# Reading a minibinder interface on a helix-turn-helix protein

A glutamate stands out at this binding site, its negative charge lying close to the greasy side chains of a phenylalanine and an isoleucine. It belongs to the target, an HTH cro/C1-type domain-containing protein from Bradyrhizobium. All structures and outcomes here are computed predictions, and none comes from an experiment.

Target sequence: MIDTAIGARIRGLRLHNGLTQQFLADELDVSFQQIQKYERGVNQLSPTRLLRLAAIFGVSTSVLLGEKPRTSSNRLPELLIADLDKPAIKMFEAYQKLKDRRLRKQISALVQGIAASQ

Starting minibinder, 91 residues: SDRAFMRALVAALRRLPPGEPSRRELRRALGRMPRAARRALRLLARGPPRHYRLFAEAVRRAPGVSRDEHFRIYALGNALVAVVRERLARQ

Predicted starting complex, target first:
Amino acid sequence: MIDTAIGARIRGLRLHNGLTQQFLADELDVSFQQIQKYERGVNQLSPTRLLRLAAIFGVSTSVLLGEKPRTSSNRLPELLIADLDKPAIKMFEAYQKLKDRRLRKQISALVQGIAASQ
Amino acid sequence: SDRAFMRALVAALRRLPPGEPSRRELRRALGRMPRAARRALRLLARGPPRHYRLFAEAVRRAPGVSRDEHFRIYALGNALVAVVRERLARQ
Repeated sequence: MIDTAIGARIRGLRLHNGLTQQFLADELDVSFQQIQKYERGVNQLSPTRLLRLAAIFGVSTSVLLGEKPRTSSNRLPELLIADLDKPAIKMFEAYQKLKDRRLRKQISALVQGIAASQ
Repeated sequence: SDRAFMRALVAALRRLPPGEPSRRELRRALGRMPRAARRALRLLARGPPRHYRLFAEAVRRAPGVSRDEHFRIYALGNALVAVVRERLARQ
């Protein structure tokens, strides 16, 4: 399991909940710099800190570790996905399959340009 | 104010019995909550991330609360928000 993947999930959940890095530092009793290192994947989380982050974010530790959720939780990534309509999910899945970097950039620019004109 | 609602929620969560409540116990607890605490739960269930920040601040600022109790309050609050969201989705 890659520490950078866990770090990215911590950052994503923190931002989703509107929390600052300093807030997490205060709650976990660690330095602000330590939170930055966790989010970048530089430092490994202790089991106690992982459990505390899961409690703060209202998710199971398996969500932070990258396992599929087995039951519902309060603020899962699935809740963010559930806010997207079905065509948007399909578009995202198709985009993830594109391997050609030039084509990916062209499609991204097109969609962003159309959105900006609205 | 939204901060006052969040303080009321934290106070109500602190009064819940110790242990890990079942979903049935959570529904019962929701029904017994003061109006201000229920308002806070609805704001957390529907609102943008700023409401969760206010809840988290209220937990951190609550007097005489250990760090272990902070994490219990977070867990209880999140569980009740899930119950509220489930009810709203059934509308």

That glutamate is the target's Glu27, and the binder meets the surface around it with helices 4 and 5. Each variant is built on, and compared with, the best design so far, called the baseline. Swaps are always in the binder.

## Helix 5 and the surface it faces

Binder Phe71 rests against the target's Arg52, Ala55 and Ile56. Would the binder bind better or worse after Phe71Leu?

Prediction: Worse, apparently. No reliable bound arrangement emerges, so there are no new contacts to read. Leucine is also hydrophobic, which suggests that the ring's size or flat shape matters.

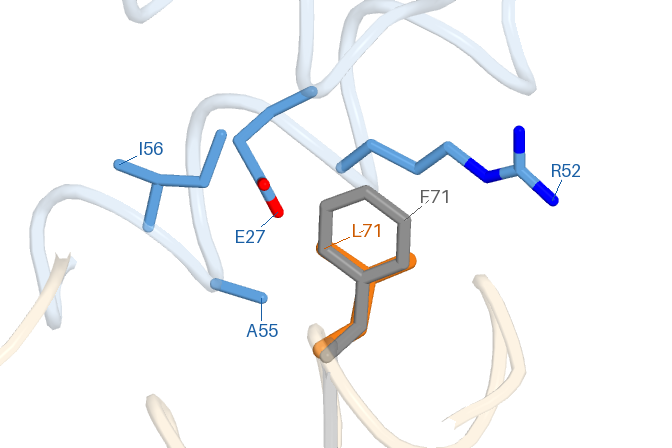
Phe71Leu, with the old side chain gray, the new one orange, and target Glu27, Arg52, Ala55 and Ile56 blue. These views use one predicted model apiece and draw its polar contacts as dashes; only those that persist from model to model count as bonds in the text.

Next door, binder His70 hydrogen-bonds to target Glu27. Is complex formation favoured or disfavoured by His70Leu?

Prediction: Disfavoured. The binder's placement becomes uncertain. Leucine's side chain cannot donate a hydrogen bond, and may leave the carboxylate covered but short of a partner.

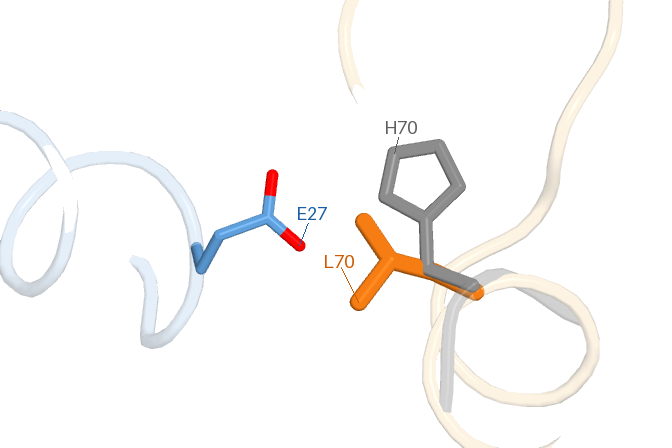
His70Leu beside target Glu27.

Binder Ala82, farther along the helix, only grazes the target's Asn74. After Ala82Asn, does the binder bind more or less avidly?

Prediction: Apparently neither; binding looks unchanged, and alanine stays. The asparagine finds no lasting partner, and binder Pro49 loses touch with target His16. Position 82 is probably too peripheral for this swap to matter.

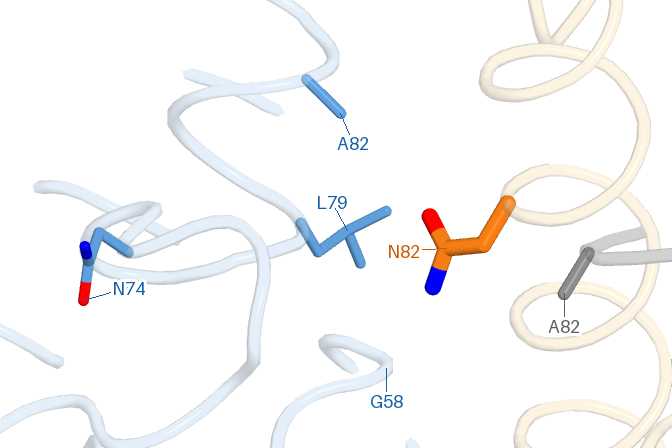
Ala82Asn with the target's Gly58, Asn74, Leu79 and Ala82.

Return to binder Phe71 and its seat on target Arg52, Ala55 and Ile56. Would binding be better or worse after Phe71Gln?

Prediction: Worse, apparently. The variant has no dependable fit on the target. A flexible, polar amide is likely a poor cover for a patch made largely of hydrocarbon.

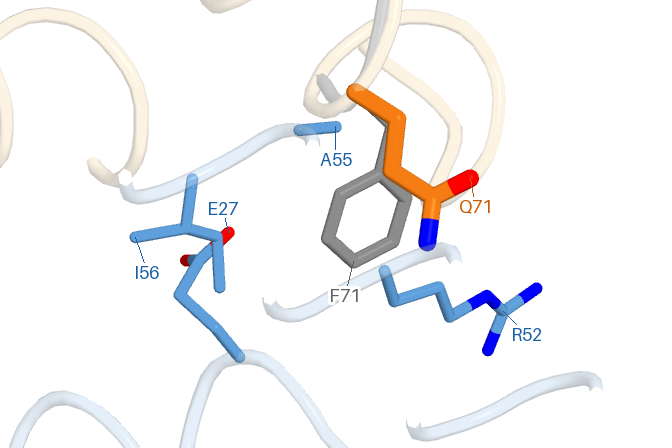
Phe71Gln near target Glu27, Arg52, Ala55 and Ile56.

## The acidic ridge

Binder Arg60, on helix 4, lies along target Phe23, Asp26 and Glu27, forming a salt bridge with Asp26. Does Arg60Phe favour or disfavour complex formation?

Prediction: It disfavours it. The complex cannot be modelled with confidence. Phenylalanine might suit the target's Phe23, but it offers the neighbouring acids neither charge nor hydrogen bonds, a plausible reason for the loss.

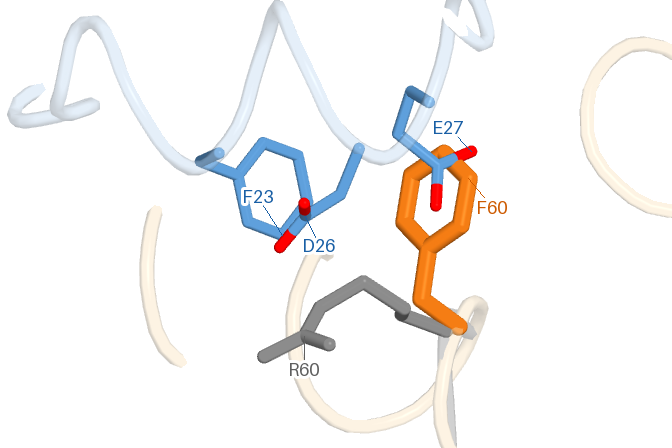
Arg60Phe facing target Phe23, Asp26 and Glu27.

On helix 5, binder Arg67 hydrogen-bonds to the backbone of target Asp26 and forms a salt bridge with Asp29, while binder Gly77 has no steady partner. After Arg67His/Gly77Ser, is the target bound more or less avidly?

Prediction: Less avidly, it seems. No clear binding position is found. Histidine, shorter and mostly neutral, may fail to replace arginine, though the effects of the two swaps cannot be separated.

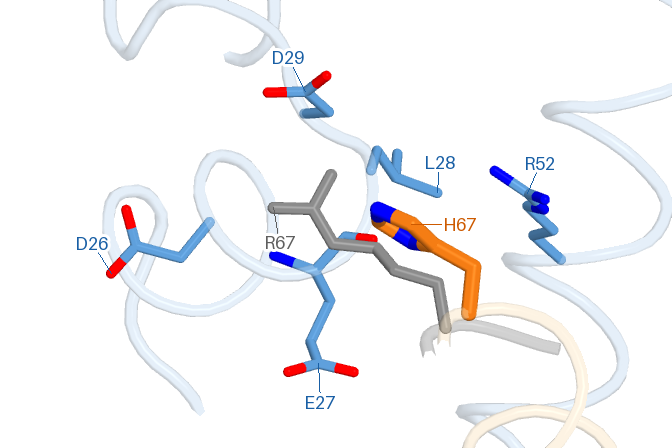
Arg67His with target Asp26, Glu27, Leu28, Asp29 and Arg52.

Binder Tyr74 hydrogen-bonds to target Glu27 and presses against that residue, Ala55 and Ile56. Would the binder bind better or worse after Tyr74Trp?

Prediction: Worse, apparently. How this variant would dock is unclear. Tyrosine seems to suit the boundary between acidic and greasy surfaces, whereas tryptophan is bulkier and carries its hydrogen-bond donor elsewhere.

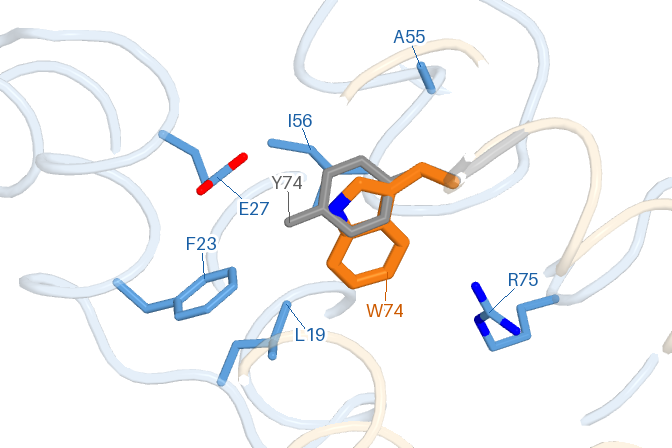
Tyr74Trp among target residues including Phe23, Glu27, Ala55 and Ile56.

## The flanks of the interface

Binder Arg46, on helix 3, makes no sustained contact with the target. Is complex formation favoured or disfavoured by Arg46Glu?

Prediction: Favoured, and this variant becomes the baseline. The glutamate does not engage the target either, although binder His70 now also leans on target Glu27. The contacts do not really explain the gain; an acid might ease repulsion within this arginine-rich binder.

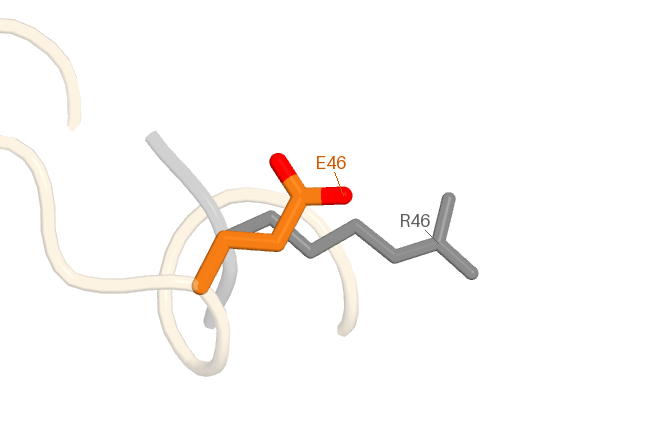
Arg46Glu, with no target residue near enough to be drawn.

Binder Arg67 still holds the target's Asp26 backbone and pairs with Asp29. After Arg67Gln, does the binder bind more or less avidly?

Prediction: Less avidly, it seems. The variant settles into no trustworthy position. Glutamine can form hydrogen bonds, so the likely missing ingredients are arginine's charge and reach.

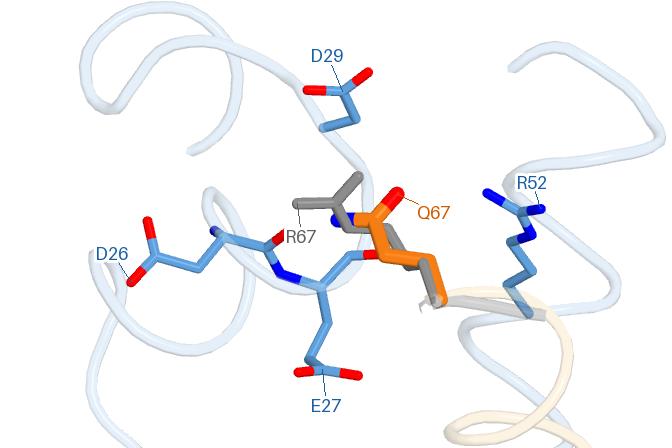
Arg67Gln near target Asp26, Glu27, Asp29 and Arg52.

Binder Pro48 sits in a loop without a regular target contact. Binder Tyr52, on helix 4, touches target Asn17 and Leu19 and hydrogen-bonds to the Ile56 backbone. Would binding be better or worse after Pro48His/Tyr52Asn?

Prediction: Far better, and both swaps join the baseline. Asn52 keeps the backbone bond and adds a hydrogen bond to target Asn17, while binder Arg53 gains contact with target Leu19. A compact amide may fit this polar spot more neatly than a large ring. His48 finds no steady partner, but replacing proline could relax the loop, so neither swap can take sole credit.

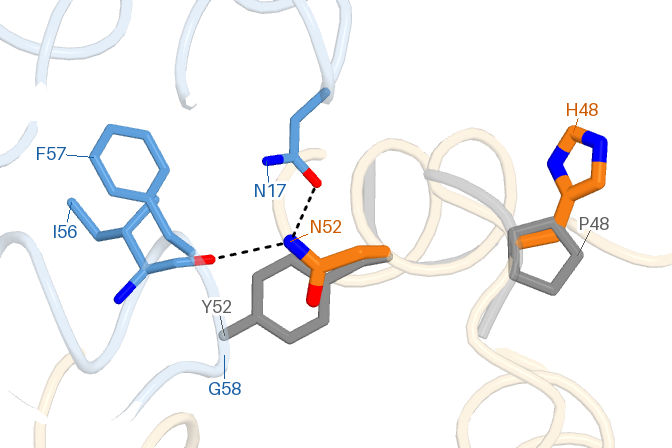
Pro48His/Tyr52Asn with target Asn17, Ile56, Phe57 and Gly58.

In this new baseline, binder Arg67 retains its links to the target's Asp26 backbone and Asp29 side chain. Is complex formation now favoured or disfavoured by Arg67Gln?

Prediction: Disfavoured. This time the glutamine can be placed, hydrogen-bonding to the backbone of target Glu27 and Leu28. Those bonds apparently do not make up for the longer, charged side chain.

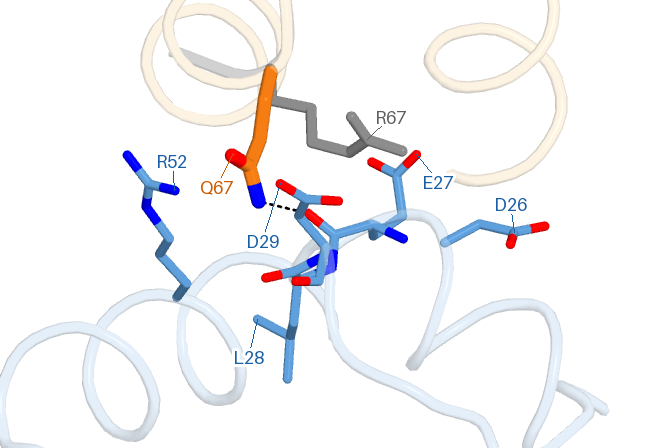
Arg67Gln beside target Asp26, Glu27, Leu28, Asp29 and Arg52.

## Around the target's Phe23

Binder Arg60 spans target Phe23, Asp26 and Glu27, its charge paired with Asp26. After Arg60His, does the binder bind more or less avidly?

Prediction: More avidly, it seems, and His60 is carried forward. It touches the same residues, trading the salt bridge for a hydrogen bond to Glu27. Binder Asn52 also gains a bond to the target's Phe57 backbone, and binder Arg67 now lies against target Glu27. Since phenylalanine fared worse here on an earlier baseline, the useful feature is probably a compact ring that can also hydrogen-bond.

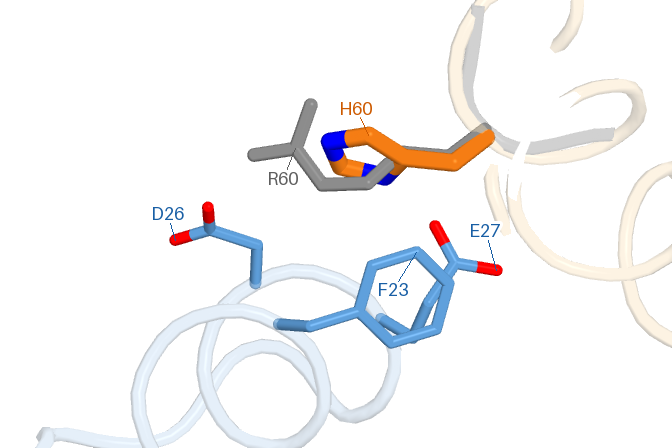
Arg60His against target Phe23, Asp26 and Glu27.

Binder Glu57, also on helix 4, just brushes target Phe23. Would the binder bind better or worse after Glu57Thr?

Prediction: Neither, it should be similar, so the baseline keeps glutamate. Threonine makes the same glancing contact, suggesting that neither side chain contributes much.

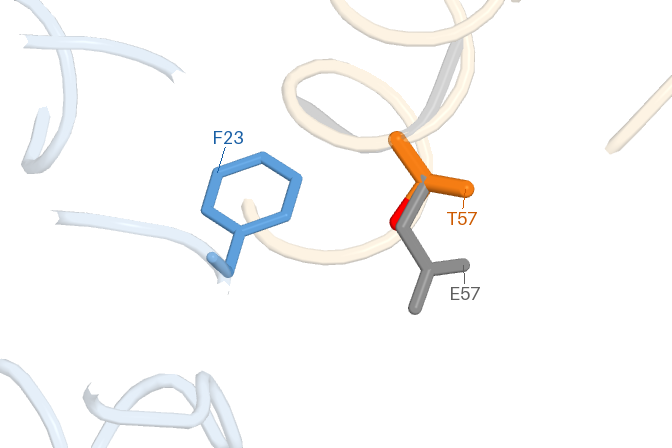
Glu57Thr near target Phe23.

## The hydrophobic patch and its surroundings

Binder Phe71 now nestles among target Glu27, Arg52 and Ile56. Is complex formation favoured or disfavoured by Phe71Ala?

Prediction: Strongly disfavoured. Alanine reaches only Arg52, and binder Asn52 loses its bond to the target's Phe57 backbone. Removing the ring probably leaves a gap whose effects spread across the interface.

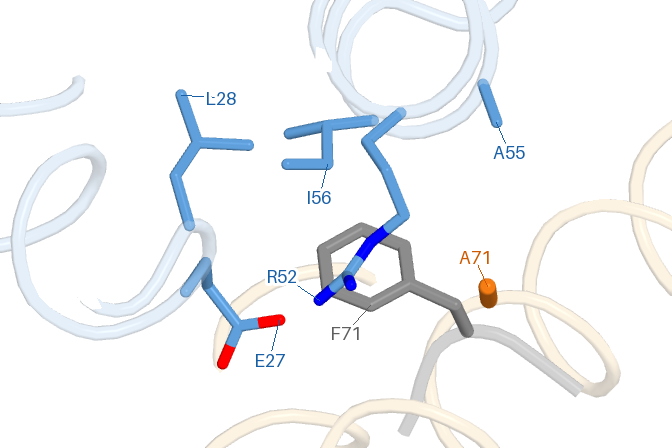
Phe71Ala with target Glu27, Leu28, Arg52, Ala55 and Ile56.

Binder Arg53, on helix 4, stretches across target Asn17, Gly18 and Leu19. After Arg53Glu, is the target bound more or less avidly?

Prediction: Far less avidly, it seems. Glutamate touches only Gly18, and the binder shifts. A target helix ends here, and the free backbone carbonyls typical of such ends may welcome a long, positive side chain while repelling an acid.

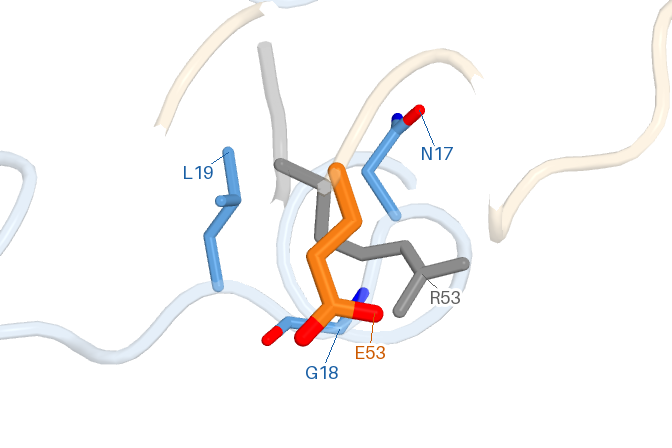
Arg53Glu beside target Asn17, Gly18 and Leu19.

While binder Phe71 contacts target Glu27, Arg52 and Ile56, binder Asn78 hydrogen-bonds to the target's Ala55 backbone. Would binding be better or worse after Phe71Leu/Asn78His?

Prediction: Worse, apparently. Leucine keeps only Arg52, and histidine rests on target Gly58 without the backbone bond. The binder moves, and its Arg67 backbone picks up a hydrogen bond to target Arg52. Phe71Leu alone was unfavourable earlier, so it probably contributes; the share of Asn78His is unknown.

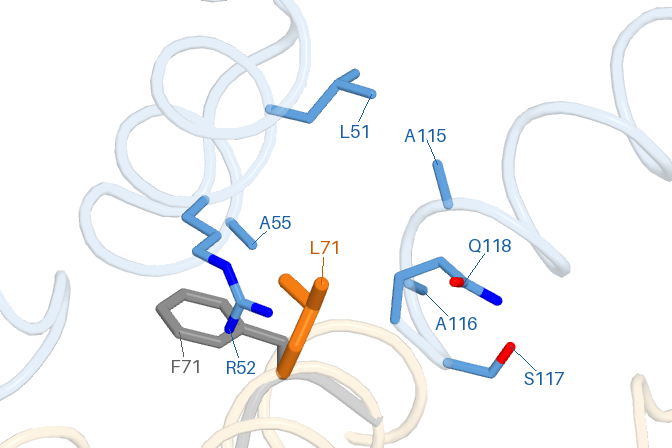
Phe71Leu with target residues including Leu51, Arg52 and Ala55.

## Helix 3, beside the binding face

Neither Leu44 nor Glu46 of the binder touches the target consistently. Is complex formation favoured or disfavoured by Leu44Trp/Glu46Leu?

Prediction: Strongly disfavoured. Leu46 skims the target's Ala82 and Asp83, the binder changes position, and its Asn52 loses the bond to the target's Phe57 backbone. Bulky tryptophan might disturb the binder's fold, or losing glutamate might undo its earlier benefit; this variant cannot tell the two apart.

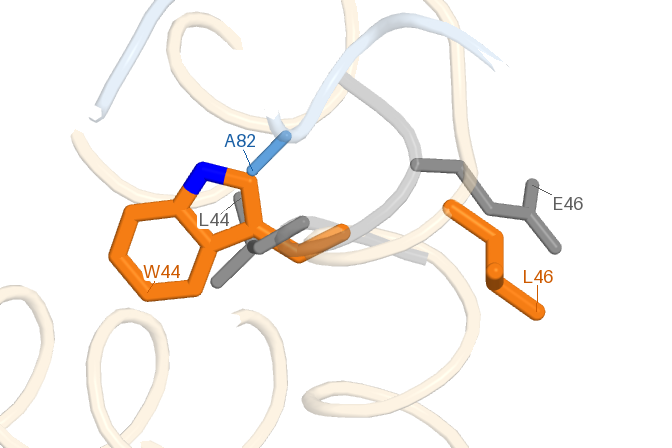
Leu44Trp/Glu46Leu with the target's Ala82.

## The whole interface

The best design carries Arg46Glu/Pro48His/Tyr52Asn/Arg60His and is predicted to bind far better than the starting one.

Its sequence: SDRAFMRALVAALRRLPPGEPSRRELRRALGRMPRAARRALRLLAEGHPRHNRLFAEAVHRAPGVSRDEHFRIYALGNALVAVVRERLARQ

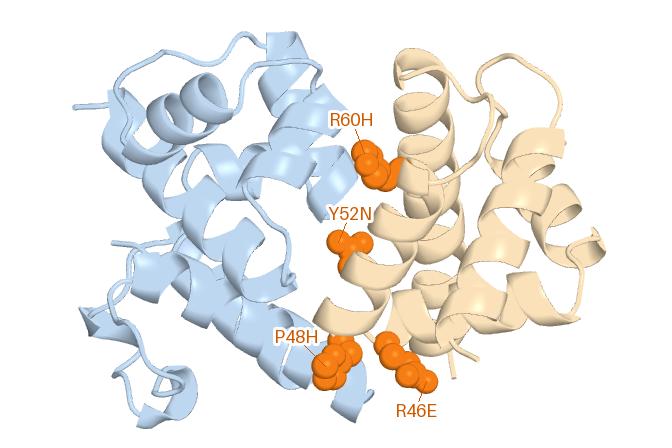
The final complex, with the target pale blue, the binder pale orange and the side chains that differ from the start as orange spheres.

On binder helix 5, the predictions favour phenylalanine at 71, lying on target Glu27, Arg52 and Ile56, and tyrosine at 74, covering Ala55 and Ile56. They also favour surrounding target Glu27 with rings that can hydrogen-bond, here the binder's His60, His70 and Tyr74. Binder position 67 does best with a long, positive arginine reaching the target's Asp26 backbone, although its salt bridge to Asp29 is absent from the final model.

On helix 4, the favoured design has arginine at 53 along target Asn17, Gly18 and Leu19. It also has a small amide at 52, introduced together with His48, bonding to target Asn17 and the backbone of Ile56 and Phe57. Away from the contact face, glutamate is preferred to arginine at binder position 46. Binder Asp68 pairs with target Arg52 and binder Asn78 bonds to the target's Ala55 backbone, but neither is tested alone.

The predictions argue against smaller or polar replacements at binder position 71, purely hydrophobic side chains at 60 or 70, tryptophan at 74, glutamine at 67, an acid at 53, and the paired hydrophobic swaps at 44 and 46. Overall, they favour a binder that covers the target's greasy patch with well-fitted rings while giving the nearby acids and backbone groups polar partners.